# Minibinder design against Paenisporosarcina GreA

The target was GreA from Paenisporosarcina, a bacterial transcription elongation factor.

Target sequence: MTIEKKQSITQFGLTNLQEELDYLKSIKRKEVVGRIKASRCFGLIENSEYETAREDQAFVESRIFAIETIIRNAVIIDPPKHDSKVVQIGSTVTIQEIPDGELETYTIVGSAEANPFEGRISNDSPIAQKVLGKQVGEEVNVKIPSGNITIQIVSIT

The starting binder had 91 residues, with two helices facing GreA.

Starting sequence: SRRRRREELRRLYELQIRHYSESIAKLRERLAEAKETVETDLPVLLYFGEAAQIAELLEEFEARKANIESRIVRYSARIVEAKEKLAELAQ

Modelled complex:
Amino acid sequence: MTIEKKQSITQFGLTNLQEELDYLKSIKRKEVVGRIKASRCFGLIENSEYETAREDQAFVESRIFAIETIIRNAVIIDPPKHDSKVVQIGSTVTIQEIPDGELETYTIVGSAEANPFEGRISNDSPIAQKVLGKQVGEEVNVKIPSGNITIQIVSIT
Amino acid sequence: SRRRRREELRRLYELQIRHYSESIAKLRERLAEAKETVETDLPVLLYFGEAAQIAELLEEFEARKANIESRIVRYSARIVEAKEKLAELAQ
């Protein structure tokens, strides 16, 4: 039996998860169930559309379970008041890989709210752990699987 | 009649061949899409993700790949079987 971990989440993050959960339950789950019901066995042949729909159902149900687990164990926190002097959870930071990297902007959030592809990075990610507590102008070295990189904090908002 | 039964079996085997051939093509597309997702997402997660996110991406890909590859092997065997039965009916 796995003991579920408590997770701190902002109200904004919780609302996003609830919206995703509602979409999965009210639209996606029903869509997949409809595909399963529309699929029929053709006598002695396997129904590939049924098998594909069942696979999709498994992924949908797995995501629903994960979100429900996060919500069940959520501890709501307020985001800290923004202090543009230092990087903290909730900060939006602009960084540049030294010497000639492009400027990139990310918002540091809790693990449950993270989506690096939409610019929200987890406070536990390699980059976030190095920039937390730093000020504009500071350089940090980050160890990543491909080696080490040096980044500079350009702005904090 | 014997002629009607033979024609019904021929149509069944032809349907099986078409069904599984189309299914294999769709499965290859699904695998290509899954590979593209990993190729796109993994570099981002190496910099900005947690180990758990990387593990989830790779586990989901491997599960999908294994399912697809198993089905392609199985459906390919079904096509061979149906072609053999269709050839027997032509005698």

The site had two parts: an acidic stretch from GreA's Glu46 to Phe59, and a more hydrophobic region including Tyr106, Phe117, Ile121 and Ile127. Nothing was measured: structures and binding effects alike were computed. Each variant was compared with the parent sequence, the best design up to that point.

## 1. F48T+R71H+Y75A

The binder's Phe48 lay against GreA's Tyr106, Ile121 and Ile127. Its Arg71 bonded to GreA's Ser48, Glu51, Thr52 and Glu55, and its Tyr75 met GreA's Glu46, Ser48 and Glu51. Computed binding fell sharply, and the parent stayed. No reliable complex emerged, perhaps because both parts of the site lost large side chains at once.

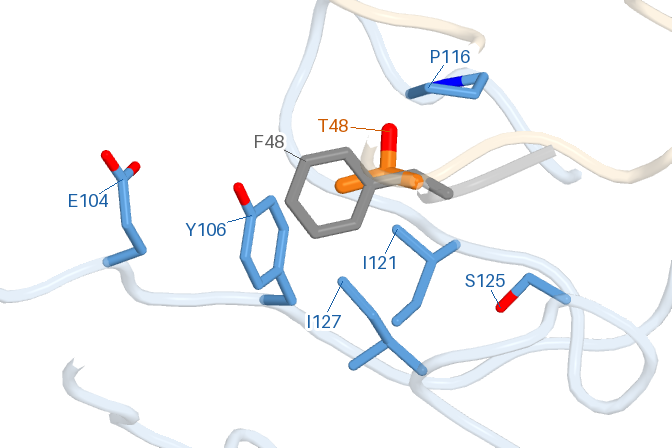
F48T near GreA's Tyr106, Ile121 and Ile127, with the old side chain gray, the new one orange and target residues blue. Here and below, any dashes link polar atoms that lie close in one sampled model; the text follows the consensus of the predictions, so the two can differ.

## 2. R71M

This mutation alone removed the binder's Arg71 salt bridges to GreA's Glu51 and Glu55 and its hydrogen bonds to Ser48 and Thr52. Computed binding went up, and the variant became the parent. Met71 simply rested against GreA's Glu51, while the binder's Leu27 reached GreA's Ser48 and its Tyr47 bonded to GreA's Lys143 backbone. Methionine may fill this space without the cost of stripping water from a charge.

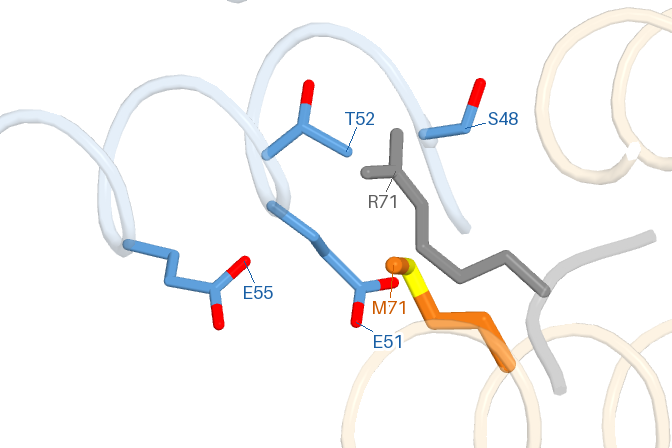
R71M beside GreA's Ser48, Glu51, Thr52 and Glu55.

## 3. F48L+N67Q+R78T

Besides Phe48 in its hydrophobic patch, this changed the binder's Asn67, against GreA's Glu55, and its Arg78, paired with GreA's Glu46. The result was a large drop in computed binding, and the parent stood. No dependable pose was found. Leucine may cover the patch less well than a ring, but no mutation could be singled out.

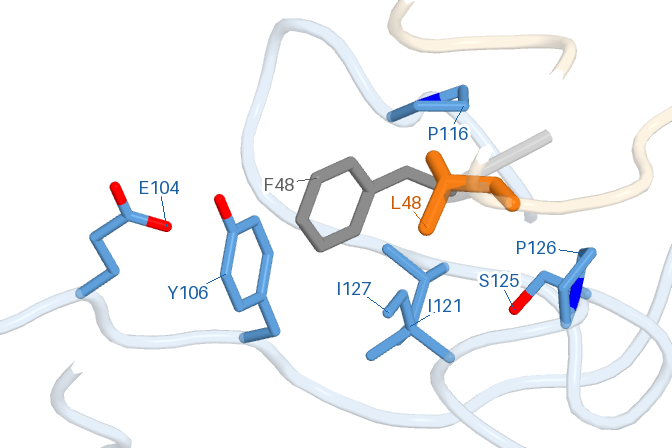
F48L near GreA's Tyr106, Ile121 and Ile127, with the variant laid onto the earlier design's pose.

## 4. S23D

The binder's Ser23 only grazed GreA's Ser48 in this parent. Computed binding went far down, so the mutation was dropped. The binder docked differently, with Asp23 hydrogen-bonded to GreA's Tyr23 and salt-bridged to its Lys28 and Arg63. In this background, the added charge may have favored a competing basic patch.

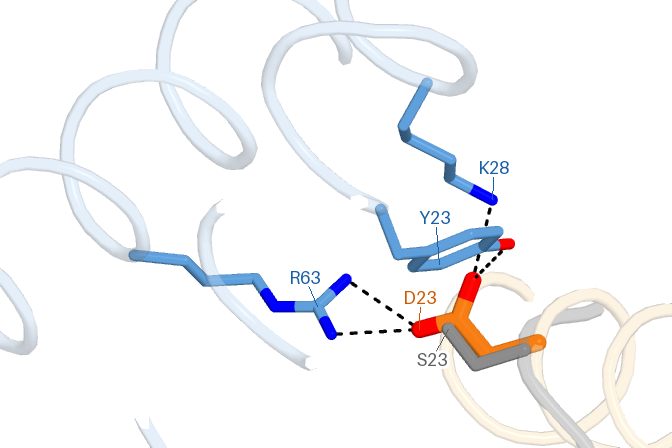
S23D near GreA's Tyr23, Lys28 and Arg63, with the old binder laid onto the new pose.

## 5. S23D+R78H

The same change to the binder's Ser23 came with replacement of Arg78, its salt-bridge partner for GreA's Glu46. Computed binding dropped steeply, leaving the parent in place. Asp23 again met GreA's Tyr23, Lys28 and Arg63 in a different pose, and His78 found no lasting partner. Histidine evidently did not prevent the move.

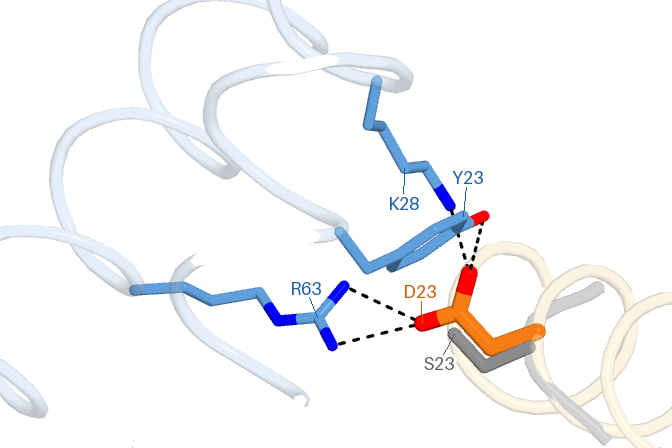
S23D beside GreA's Tyr23, Lys28 and Arg63, with the old binder laid onto the new pose.

## 6. D41E+N67G+M71Q

The binder's Asp41, Asn67 and Met71 touched GreA's Phe117, Glu55 and Glu51, respectively. The variant was discarded after computed binding fell a long way. Its placement was uncertain. Glycine could have loosened the second helix, and glutamine made position 71 polar again, but these effects were not separated.

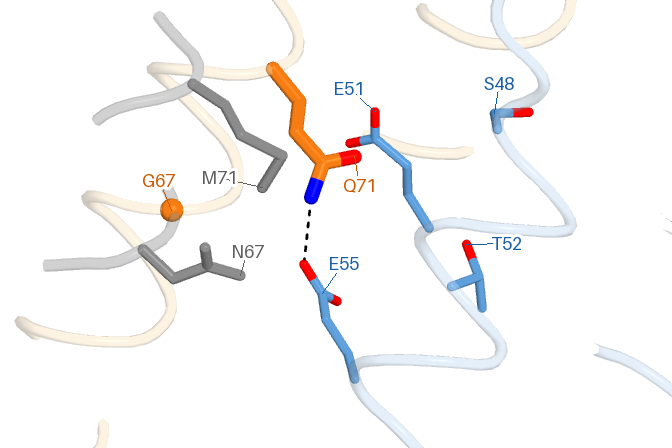
M71Q and N67G near GreA's Ser48, Glu51, Thr52 and Glu55.

## 7. R64H

The binder's Arg64 lay against GreA's Glu55 and Phe59 and formed a salt bridge with Asp56. This one mutation sent computed binding sharply down and was not kept. His64 hydrogen-bonded to GreA's Glu55 but lost Asp56 and Phe59, and the binder's distant Tyr47 lost its bonds to GreA's Ile127 and Lys143. Arginine's reach and charge probably both mattered.

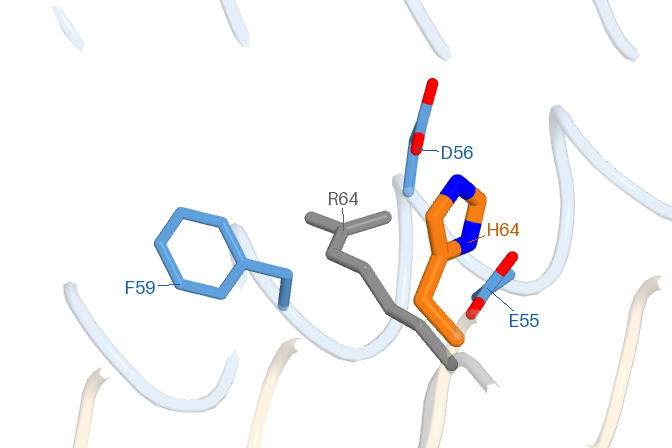
R64H beside GreA's Glu55, Asp56 and Phe59.

## 8. S21T+E50T+R78H

The binder's Ser21 had no regular partner, and its Arg78 paired with GreA's Glu46. Its loop residue Glu50 hydrogen-bonded to GreA's Ser111 and Ser122 but sat close to the like-charged Asp124. Computed binding rose, and all three mutations were carried forward. Thr21 stayed clear of GreA, Thr50 only brushed its Ser122 and Asp124, and His78 hydrogen-bonded to its Glu46. Relief of charge repulsion was a plausible contributor, though not isolated.

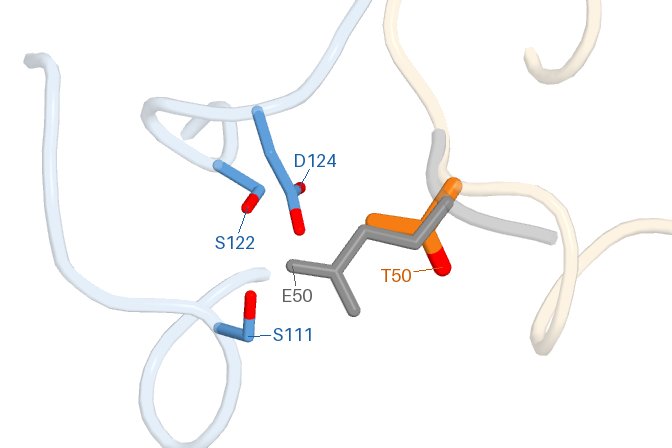
E50T near GreA's Ser111, Ser122 and Asp124.

## 9. S23D+E56V+A63I

The binder's Ser23 grazed GreA's Ser48, its Glu56 made no stable contact, and its Ala63 skimmed GreA's Glu55 and Phe59. Up went computed binding, making this the parent. Asp23 now hydrogen-bonded to GreA's Ser48, including its backbone, and Ile63 leaned on GreA's Phe59. Val56 stayed off the target, while the binder's Asn67 gained a bond to GreA's Glu55. The other changes accumulated since variant 4 may have stabilized the original pose enough for aspartate to work there.

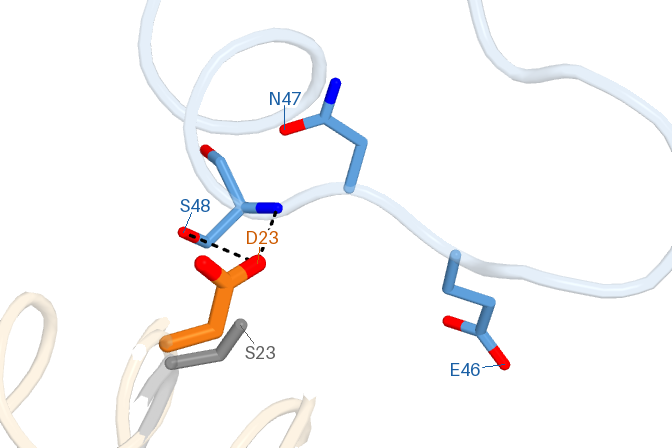
S23D beside GreA's Glu46, Asn47 and Ser48.

## 10. L27Y+G49M

The binder's Leu27 rested on GreA's Ser48, and its loop residue Gly49 lightly touched GreA's Pro116, Ser125 and Pro126. Computed binding decreased greatly, and neither mutation was retained. Tyr27 kept GreA's Ser48 and Met49 met its Pro116, but the binder's Asp41 and Val44 lost GreA's Phe117. Added bulk, or lost loop flexibility, may have displaced that end.

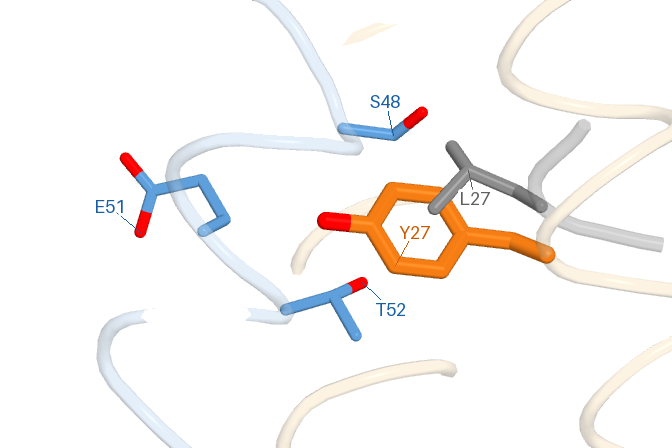
L27Y near GreA's Ser48, Glu51 and Thr52.

## 11. D23T+V44L+E60I

The binder's Asp23 bonded to GreA's Ser48, while its Val44 and Glu60 touched GreA's Phe117 and Phe59, respectively. The parent survived, as computed binding went down heavily. Leu44 added GreA's Pro116 and Ile60 kept its Phe59, but Thr23 lost the hydrogen bonds to Ser48, a plausible though unproven cause.

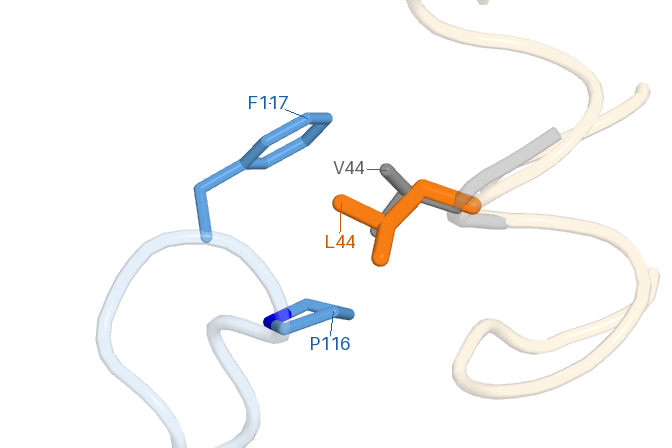
V44L beside GreA's Pro116 and Phe117.

## 12. L45D+Y47F+N67D

The binder's Leu45 lay on GreA's Phe117, and its Asn67 bonded to GreA's Glu55. Its Tyr47 touched GreA's Val142 and Ile144 and shared a backbone hydrogen bond with Ile127. A steep fall in computed binding ruled the variant out. No trustworthy pose remained. One aspartate would have faced an aromatic ring and the other an acid, both probably unfavorable.

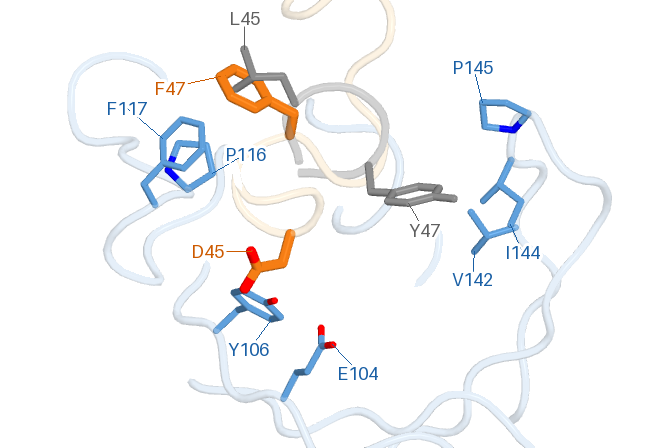
Y47F and L45D near GreA's Phe117, Val142 and Ile144, with the variant laid onto the earlier design's pose.

## 13. A52S+E60F+H78N

The binder's Ala52 had no consistent contact, its Glu60 touched GreA's Phe59, and its His78 bonded to GreA's Glu46. Computed binding went down, and the parent was kept. Ser52 remained unengaged and Phe60 stayed on GreA's Phe59, while Asn78 lost Glu46, perhaps because it was too short.

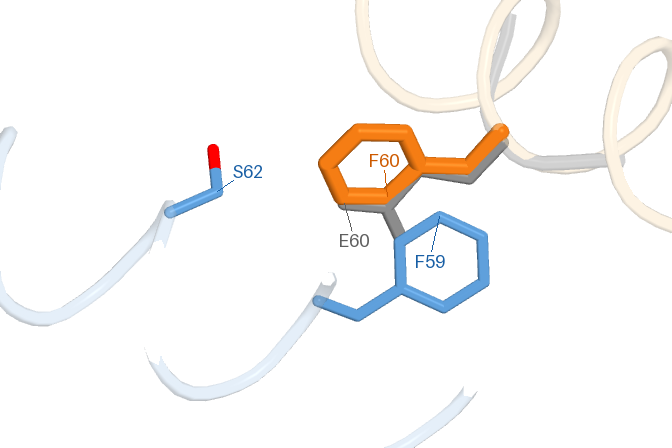
E60F near GreA's Phe59 and Ser62.

## 14. D23Q+T50K+R64N

The binder's Asp23 held GreA's Ser48, and its Thr50 brushed GreA's Ser111, Ser122 and Asp124. Its Arg64 met GreA's Glu55, Asp56 and Phe59. Computed binding plunged, so the parent was unchanged. The complex could not be placed reliably. Losing Arg64 may have been enough, judging from variant 7.

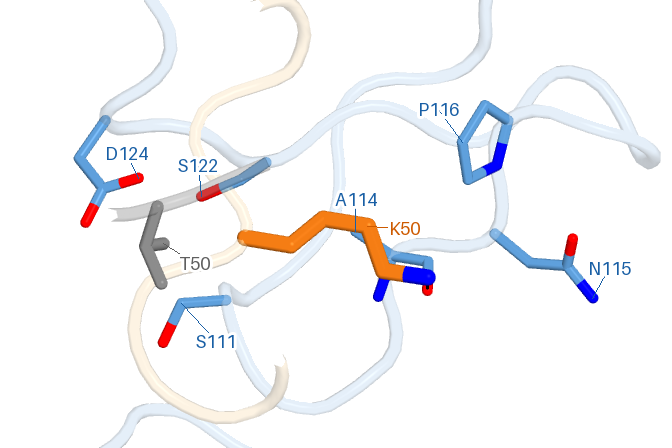
T50K near GreA's Ser111, Ser122 and Asp124.

## 15. Q53E

The binder's Gln53 made only glancing contact with GreA's Ala114 and Pro116. The mutation lowered computed binding and was set aside. The pose shifted, with Glu53 just reaching GreA's Pro116. Such faint contacts did not explain the loss.

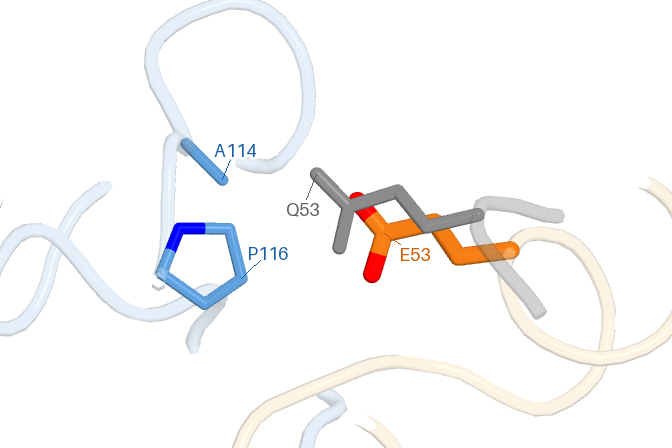
Q53E beside GreA's Ala114 and Pro116.

## 16. F48K+E60D+R74F

The binder's Phe48 sat among GreA's Tyr106, Pro116, Ile121 and Ile127. Its Glu60 touched GreA's Phe59, and its Arg74 paired with GreA's Glu46. Computed binding came out far lower, and the variant was rejected. No convincing pose formed, plausibly because a charge entered the hydrophobic patch while a salt bridge was removed.

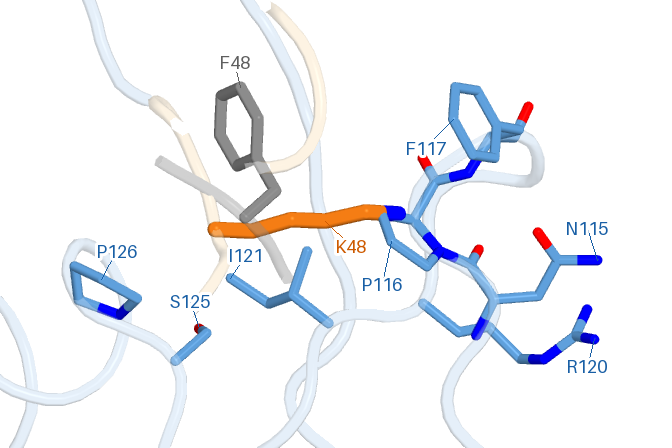
F48K near GreA's Pro116, Phe117 and Ile121, with the variant laid onto the earlier design's pose.

## 17. D41W+M71K

The binder's Asp41 touched GreA's Phe117, and its Met71 touched GreA's Glu51. With computed binding sharply down, the parent remained. Both contacts persisted, and Lys71 formed a salt bridge with GreA's Glu55, which the binder's Arg64 lost. The two cations may have competed, consistent with variant 2, although tryptophan could also have been responsible.

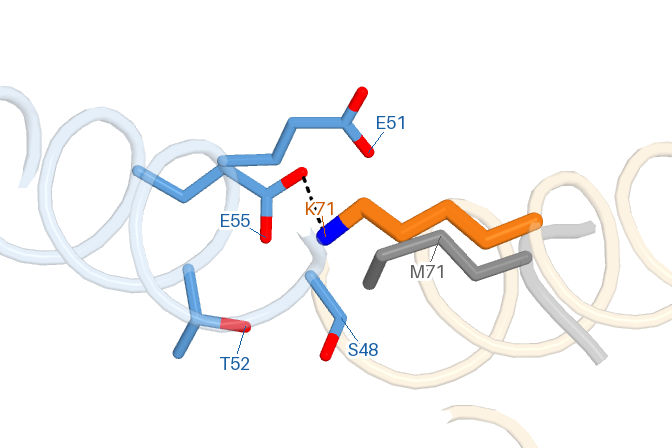
M71K beside GreA's Ser48, Glu51, Thr52 and Glu55.

## 18. A34K+Y47N

The binder's Ala34 had no lasting contact. Its Tyr47 lay against GreA's Val142 and Ile144, with a backbone bond to Ile127. Computed binding increased, and both mutations were kept. Lys34 stayed off the target. The binder's Asn47 gave up GreA's Ile144, retained Val142 and Ile127, and bonded to the Lys143 backbone. The binder's Tyr75 also gained a backbone partner in GreA's own Asn47. A small polar residue may suit the strand edge at Lys143, though Y47N was not tested alone.

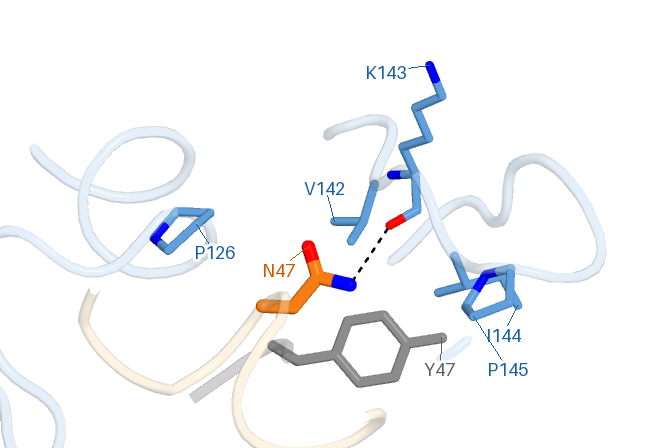
Y47N near GreA's Val142, Lys143 and Ile144.

## The final design

Variant 18 was the best overall, with computed binding far above the start and a confidently predicted interface. It carried S21T+S23D+A34K+Y47N+E50T+E56V+A63I+R71M+R78H.

Final sequence: SRRRRREELRRLYELQIRHYTEDIAKLRERLAEKKETVETDLPVLLNFGTAAQIAVLLEEFEIRKANIESMIVRYSAHIVEAKEKLAELAQ

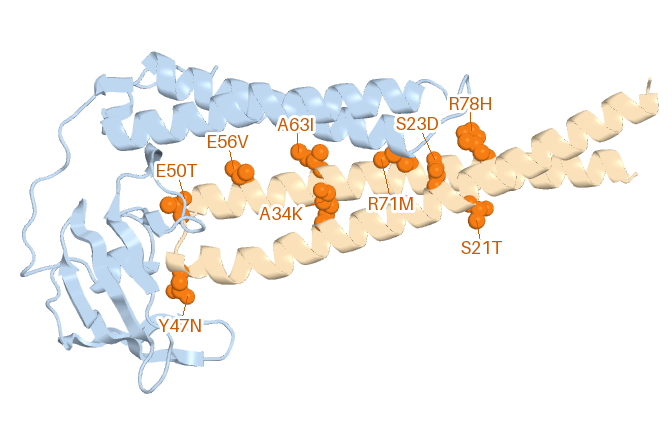
The final complex, with GreA pale blue, the binder pale orange and side chains differing from the start as orange spheres.

## What GreA wants from a binder

Along the acidic stretch, the predictions favored well-placed positive charges: binder Arg64 against GreA's Glu55 and Asp56, and methionine over arginine at binder position 71. These two preferences had single-mutation support. The binder's Lys26, Arg30 and Arg74 supplied further salt bridges, and its Tyr75 and His78 added hydrogen bonds. Binder Asp23 at GreA's Ser48 and Ile63 at GreA's Phe59 were favored as part of a combination, and Asp23 depended on its background.

In the hydrophobic region, the predictions favored keeping binder Phe48 against GreA's Tyr106, Ile121 and Ile127, and binder Val44 and Leu45 against GreA's Phe117. Every variant replacing Phe48 lost its pose, though each carried other mutations. The favored sequence also had a small polar residue at binder position 47 and an uncharged one at 50.

The predictions argued against shortening binder Arg64 or placing glutamate at 53. Less certainly, they disfavored charges at binder positions 45 and 48, lysine at 71, and added bulk at 27 and 49 together.